# Mutating a minibinder against an Escherichia DUF4222 domain-containing protein

The binder covered a patch of β-strands, adjoining loops and the edge of a helix on a DUF4222 domain-containing protein from Escherichia. This surface mixed arginines with aromatic and other nonpolar side chains. All structures were modelled, so every effect on binding below is a prediction rather than a measurement.

Target sequence: MSDDIFIPGPDQQYLDDHGTRVTVISTEENRVIFMREGYPHPCMRPLCNFMSKFHLIQNPPSPASHSQTESE

Starting minibinder, 87 residues: MSSEKEALEFARRLLRKLKRSARRSSEYSEVSRILDKYEDKILRRAVKEFRGLGPDPKVEIFASRLYMLLKENGIKDLEFIDILWEQ

The predicted pose of the binder on its target:
């Protein structure tokens, strides 16, 4: 799912150019629904606009069941 | 204050653009009714939330709050809102 990997997914965290943290709720029909840190209402942007202004911090951590590579 | 007046003018411009775009929605009659019903609340909330923001965050907050309002009122065809980021 190489193309799907590049679209925002649930629980992924992004930063904007000013350091504001957001957490993705969902991506549907070319729009991203997300929560801004400190703002209690869902936010929305078109997908292209979101991707141009926000940058993925890292993949969300998995539950502990995914730690086999790090168990050394 | 001129800052509050500017915020209101910006919010009214966004709302007019949105109302024109809503004519493309298959649910235009209901969208129009909801926007008219809540227009004062929409504008007053936008003026408060616009404080200290540049144009791009104003569009985001305005569009986000309207998106959620319309969804809560049962609107399914919401693509017309994307007009606020076009141009």
């Amino acid at each position: 799912m190489s193309d799907d990997i590049f679209i925002p997914g649930p629980d992924q965290q992004y930063l904007d150019d000013h350091g504001t943290r957001v957490t993705v709720i969902s991506t549907e029909e070319n729009r991203v629904i997300f929560m801004r840190e400190g703002y209690p209402h869902p936010c929305m942007r078109p997908l292209c606009n979101f991707m141009s202004k926000f940058h993925l911090i890292q993949n969300p951590p998995s539950p502990a069941s995914h730690s086999q590579t790090e168990s050394e | 204050m001129s800052s509050e007046k500017e915020a209101l003018e910006f919010a009214r411009r966004l709302l007019r653009k949105l109302k024109r775009s809503a004519r493309r929605s298959s649910e235009y009659s209901e969208v129009s009714r909801i926007l008219d019903k809540y227009e004062d609340k929409i504008l007053r909330r936008a003026v408060k939330e616009f404080r200290g923001l540049g144009p791009d965050p104003k569009v985001e907050i305005f569009a986000s709050r309207l998106y959620m309002l319309l969804k809560e009122n049962g609107i399914k065809d919401l693509e017309f809102i994307d007009i606020l980021w076009e141009q």

The binder's third helix initially lay across the patch, with D56 and E60 near the target's arginines and Y67 and M68 against its nonpolar residues. Helices 2 and 4 added contacts on either side. Each new design was built from the best design so far and compared with it.

## L78Q and W85F

Once L78Q and W85F were introduced, the predicted interaction weakened sharply. W85, in helix 4, had rested against the target's M44, R45, P46 and N49, while the binder's loop residue L78 grazed target R31. The model could not place the variant reliably, leaving the cause unresolved. The starting design was retained.

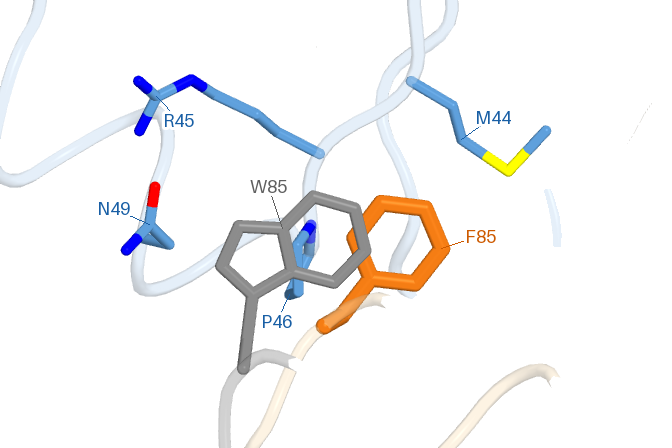
W85F beside target M44, R45, P46 and N49, with the old side chain gray, the new one orange and target residues blue. Here and below, any dashes link polar atoms that lie close in one sampled model; the text goes by what most predictions agree on, which may be fewer bonds.

## D56Y and L78W

For D56Y with L78W, predicted binding was lower. Tyrosine lay against target Y39 but gave up D56's salt bridge to target R45. W78 gained packing and a backbone hydrogen bond with target R31, yet the binder's E60, R65 and Y67 all lost contacts. These losses may have outweighed the new aromatic packing, and neither mutation was kept.

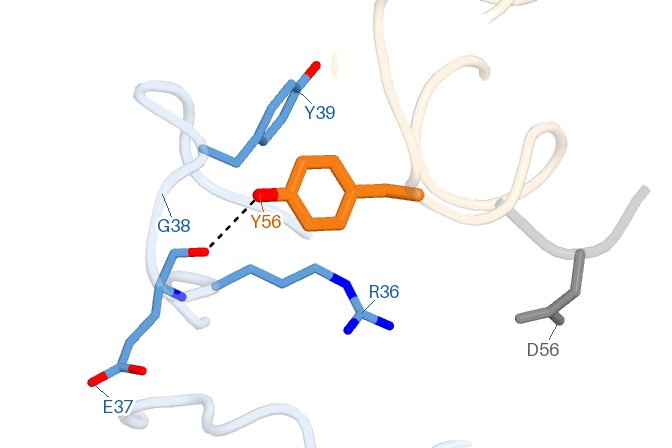
D56Y near target R36 and Y39, with the old binder superimposed on the new pose.

## M68F and K71R

With M68F and K71R in helix 3, the binder was predicted to bind more strongly than the starting design. Methionine had packed against target P42, whereas phenylalanine also reached I33 and C43. R71 only brushed target E28, and E60 gained packing against target R36. Fuller coverage of the nonpolar patch was a plausible explanation, though neither mutation was tested alone. Both were carried forward.

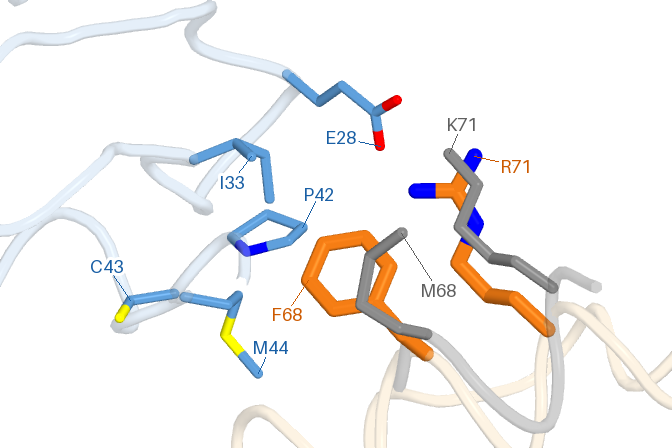
M68F and K71R with target E28, I33, P42 and C43.

## R65K and D82N

R65K and D82N left predicted binding about level with the best design so far. Lysine loosened the binder's contact with target H41. In helix 4, asparagine stayed against target P46 but lost aspartate's salt bridge to R31, suggesting that this charge pair was dispensable here. The pair was not adopted.

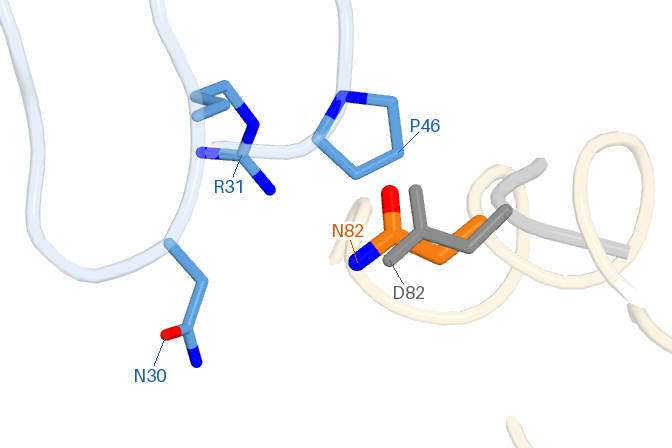
D82N near target R31 and P46.

## E49I, I61F, R65S and F68L

Once E49I, I61F, R65S and F68L were combined, the modelled interaction became far weaker. F61 extended its packing from target Y39 to R36 and C43. However, isoleucine at binder position 49 could not hydrogen-bond to Y39, S65 lost target H41, and L68 only skimmed target P42. Thinner coverage around this target loop probably contributed, and the set was discarded.

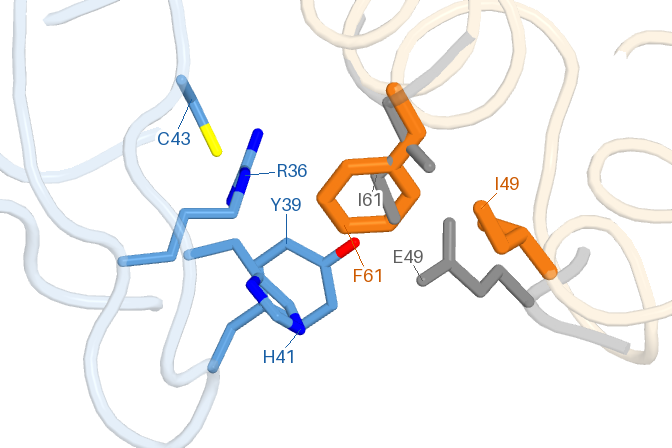
I61F and E49I with target R36, Y39, H41 and C43.

## E60K and F68E

For E60K with F68E, computed binding was much lower. No dependable pose emerged, so only the earlier contacts offered clues. Lysine put a positive charge where E60 had paired with target R36 and R45, and glutamate put a negative one where F68 had covered nonpolar surface. Either mismatch could have been costly, and both were dropped.

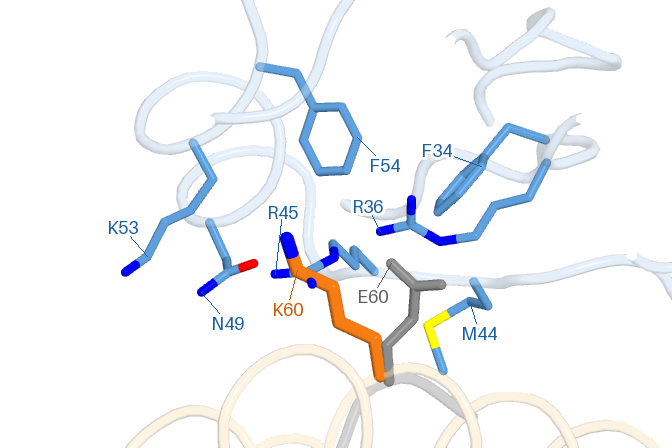
E60K overlaid on the earlier design's pose, near target F34, R36 and R45.

## R65K, F68Y, R71K and D82T

The binder carrying R65K, F68Y, R71K and D82T was predicted to bind more weakly than the best design so far. Y68 kept target P42 but lost I33 and C43, perhaps because its hydroxyl suited that patch poorly. K65 lost target H41, and T82 and L78 lost their polar links to target R31. New salt bridges, from K71 to target E28 and E79 to R31, apparently did not compensate. Nothing was carried forward.

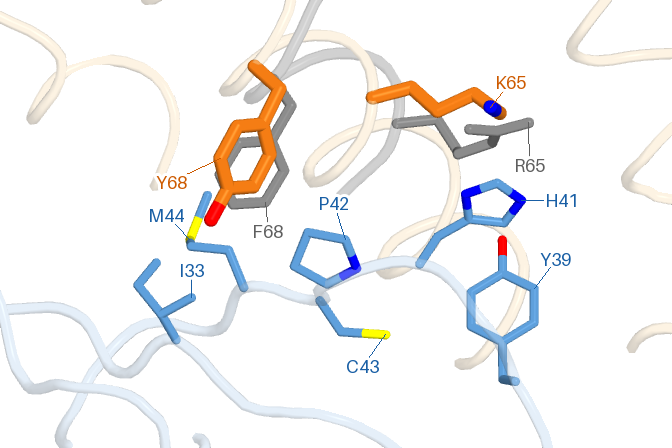
F68Y and R65K with target I33, H41, P42 and C43.

## D56E and Y67I

D56E and Y67I made predicted binding deteriorate greatly. The longer acid at position 56 switched its salt bridge from target R45 to K53. Y67 had spanned target R31, I33 and M44, but isoleucine reached only M44, and neighbouring F68 also lost I33. The broad ring may have been needed to cover these strands. The pair was set aside.

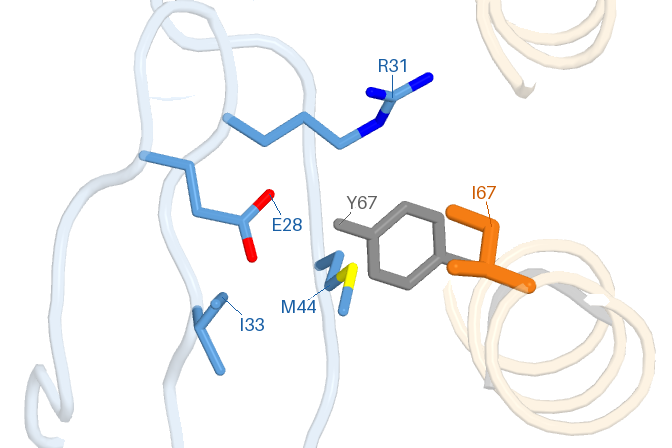
Y67I facing target R31, I33 and M44.

## E49F and R71Y

Once E49F and R71Y were introduced, the predicted interaction weakened severely. Phenylalanine could not supply the hydrogen bond from E49, in helix 2, to target Y39, and tyrosine removed a positive charge near target E28. With the variant's placement uncertain, these remained only possible causes. Neither mutation was retained.

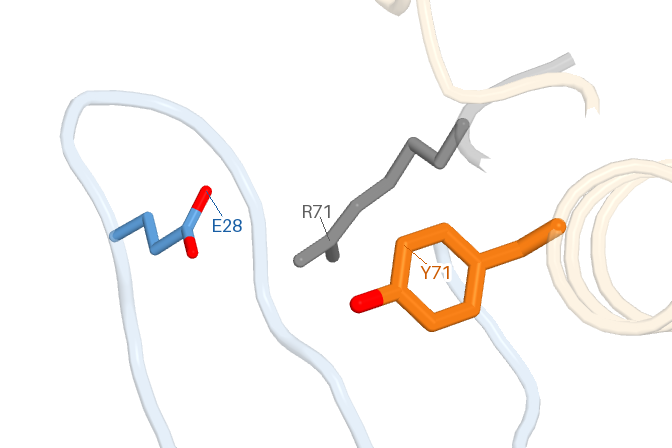
R71Y near target E28, overlaid on the earlier design's pose.

## E60D and R71Y

For E60D with R71Y, predicted binding was far lower. Aspartate preserved the salt bridges to target R36 and R45 but lost glutamate's packing, including that against F34 and C43. Y71 stayed marginal to target E28. Side-chain length therefore seemed to matter at position 60, although R71Y had also been in the preceding design and could have been responsible. Both were dropped.

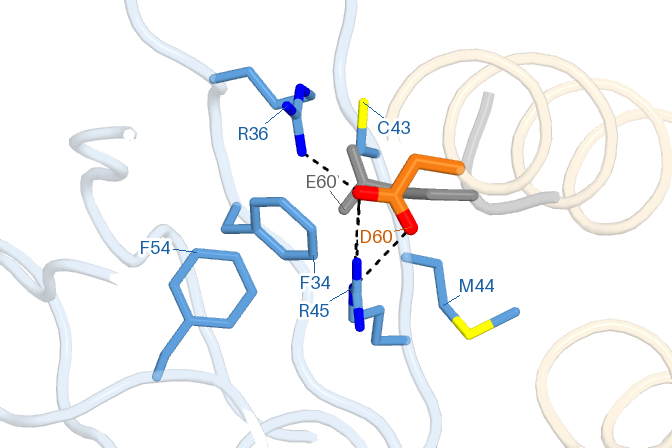
E60D among target F34, R36, C43 and R45.

## D56N and E60P

With D56N and E60P, the binder was expected to bind much more weakly than the best design so far. N56 made no lasting contact, and P60 merely lay against target R45, so these positions no longer balanced the target's arginines. Proline may also have distorted helix 3. The design was not pursued.

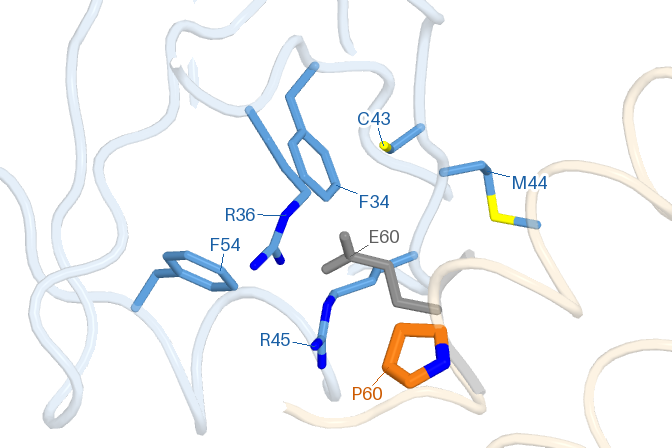
E60P near target F34, R36 and R45.

## E49D and W85F

E49D and W85F improved predicted binding over the best design so far. D49 kept the hydrogen bond and packing with target Y39, and F85 still met target R45, P46 and N49. E60 lost some packing against target R36, so the contacts did not explain the gain. Both mutations were carried forward. Tolerance of F85 here cast suspicion on L78Q in the first design, though the backgrounds differed.

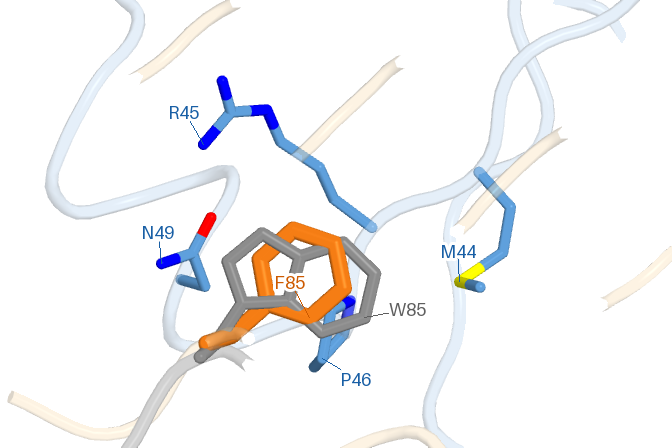
W85F against target M44, R45, P46 and N49.

## P57K, I61W, D82G and F85L

Once P57K, I61W, D82G and F85L were introduced, the computed interaction weakened. K57 paired with target D16 but sat close to the like charge of R36. W61 hydrogen-bonded to target Y39 while the binder's D49 lost its hold there, suggesting competition. G82 lost the salt bridge to target R31 and most contact with P46, although L85 still packed against R45 and P46. The set was discarded.

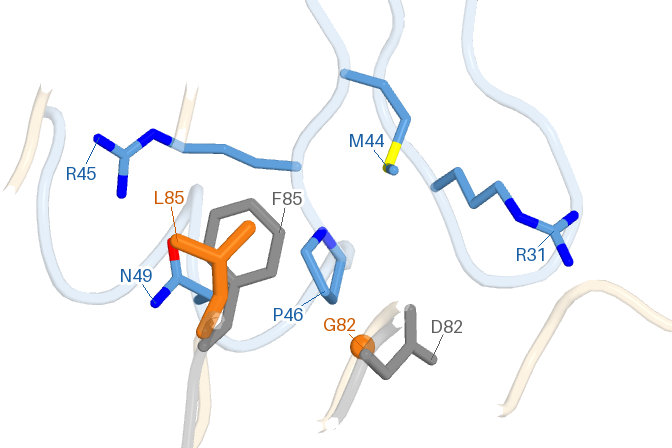
F85L and D82G with target R31, R45, P46 and N49.

## D56Q and E60L

For D56Q with E60L, predicted binding was much lower. The pose shifted, and Q56 lost aspartate's salt bridges to target R45 and K53. L60 packed against target F34 and C43 but could not pair with R36 or R45. Nonpolar contact alone seemed a poor substitute for acids beside this basic surface. Neither mutation was kept.

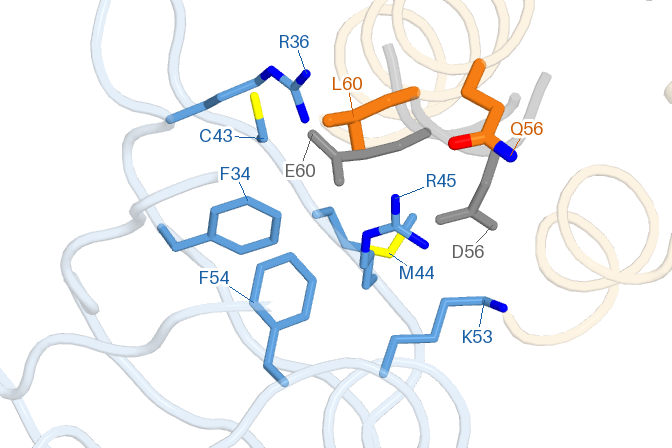
E60L and D56Q near target F34, R36, R45 and K53.

## M1G, K17R, P57V and E79A

The binder with M1G, K17R, P57V and E79A was predicted to bind more strongly than the best design so far. Valine packed against target R36, which proline had only grazed, without adding lysine's positive charge. Positions 1 and 17 stayed off the interface, position 79 remained peripheral to target R31, and Y67 lost a hydrogen bond to target E28. P57V was a plausible but unisolated contributor. All four were carried forward.

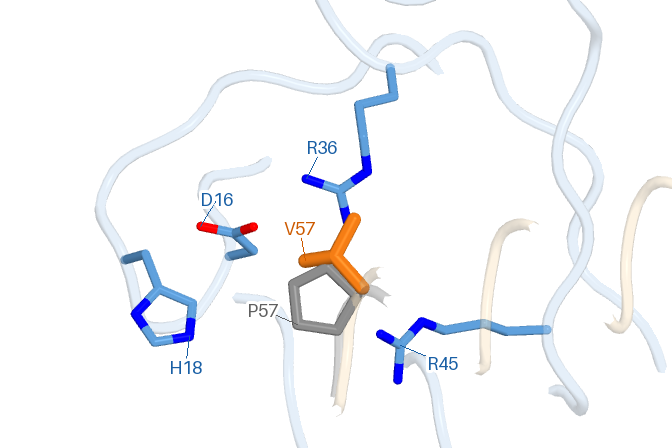
P57V beside target D16, H18, R36 and R45.

## E60L and R71Q

E60L and R71Q caused a large deterioration in predicted binding. The model found no convincing placement. Leucine again removed the acid that had engaged target R36 and R45, while R71 had made only slight contact with target E28. Losing E60 was the likelier cause, and the pair was dropped.

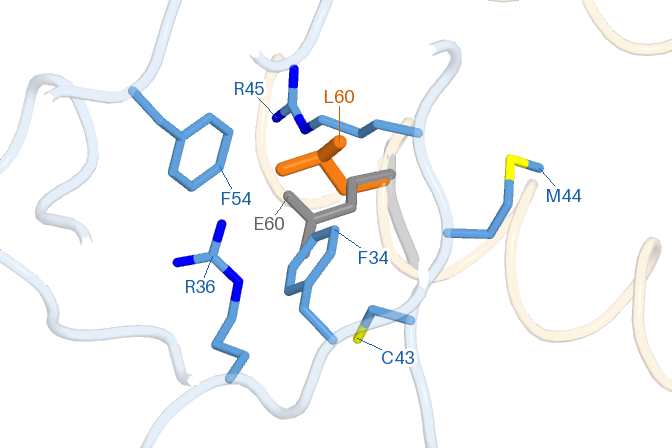
E60L overlaid on the earlier design's pose, near target F34, R36 and R45.

## L18A and K58Q

Once L18A and K58Q were introduced, the predicted interaction persisted essentially unaltered. Neither position 18 in helix 1 nor position 58 in helix 3 contacted the target consistently before or after, which fitted the neutral result. The mutations were not adopted.

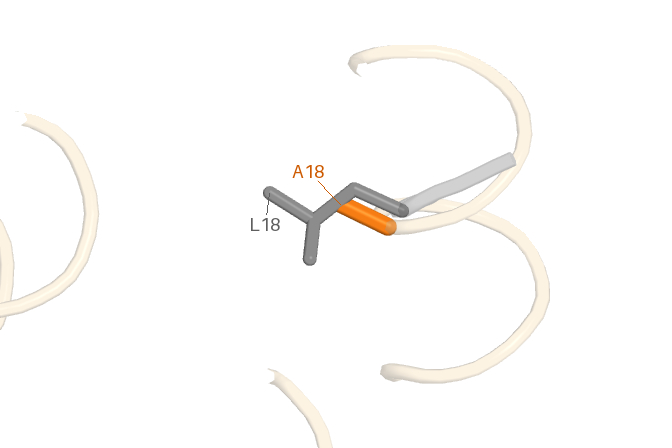
L18A, with no target residue near enough to be drawn.

## The resulting design

The best design overall carried M1G, K17R, E49D, P57V, M68F, K71R, E79A and W85F. Its predicted binding was far better than that of the start, and its interface was modelled with confidence.

Final sequence: GSSEKEALEFARRLLRRLKRSARRSSEYSEVSRILDKYEDKILRRAVKDFRGLGPDVKVEIFASRLYFLLRENGIKDLAFIDILFEQ

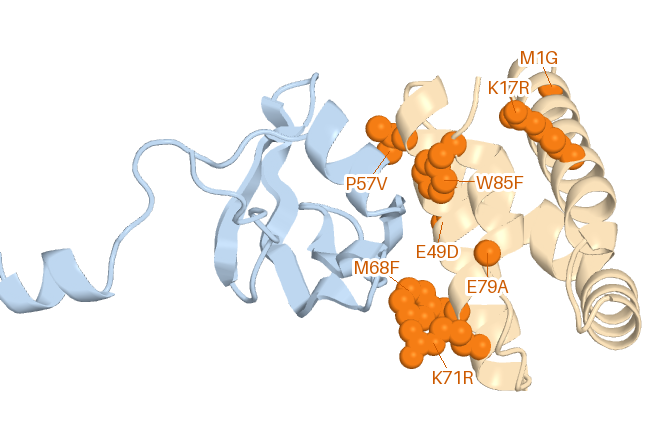
The whole final complex, with the target pale blue, the binder pale orange and side chains that differ from the start as orange spheres.

## What this target wanted from a binder

The predictions favored glutamate at binder position 60, long enough to pack against target F34 and C43 while pairing with R36 and R45. Every design that replaced E60 or D56 fared worse, although always with another mutation present. Uncharged V57 suited the space beside target R36.

Further along helix 3, the models favored aromatic coverage, with Y67 over target R31 and M44 and F68 over I33 and P42. Between E60 and these rings, the binder's S64 hydrogen-bonded to the backbone of target M44. Target Y39 was best served by a short acid at binder position 49, supported by I61 and R65. On the other flank, the binder's F85 covered target R45, P46 and N49, and L78 hydrogen-bonded to R31 through the backbone. The salt bridge from D82 appeared optional.

As these mutations were tested in groups, the cautions remained inferences. The predictions argued against neutralizing, reversing or shortening E60, shrinking the ring at 67, making 68 polar, making 49 nonpolar, or placing tyrosine at 71. Extra salt bridges at the rim did not make up for lost packing in the centre.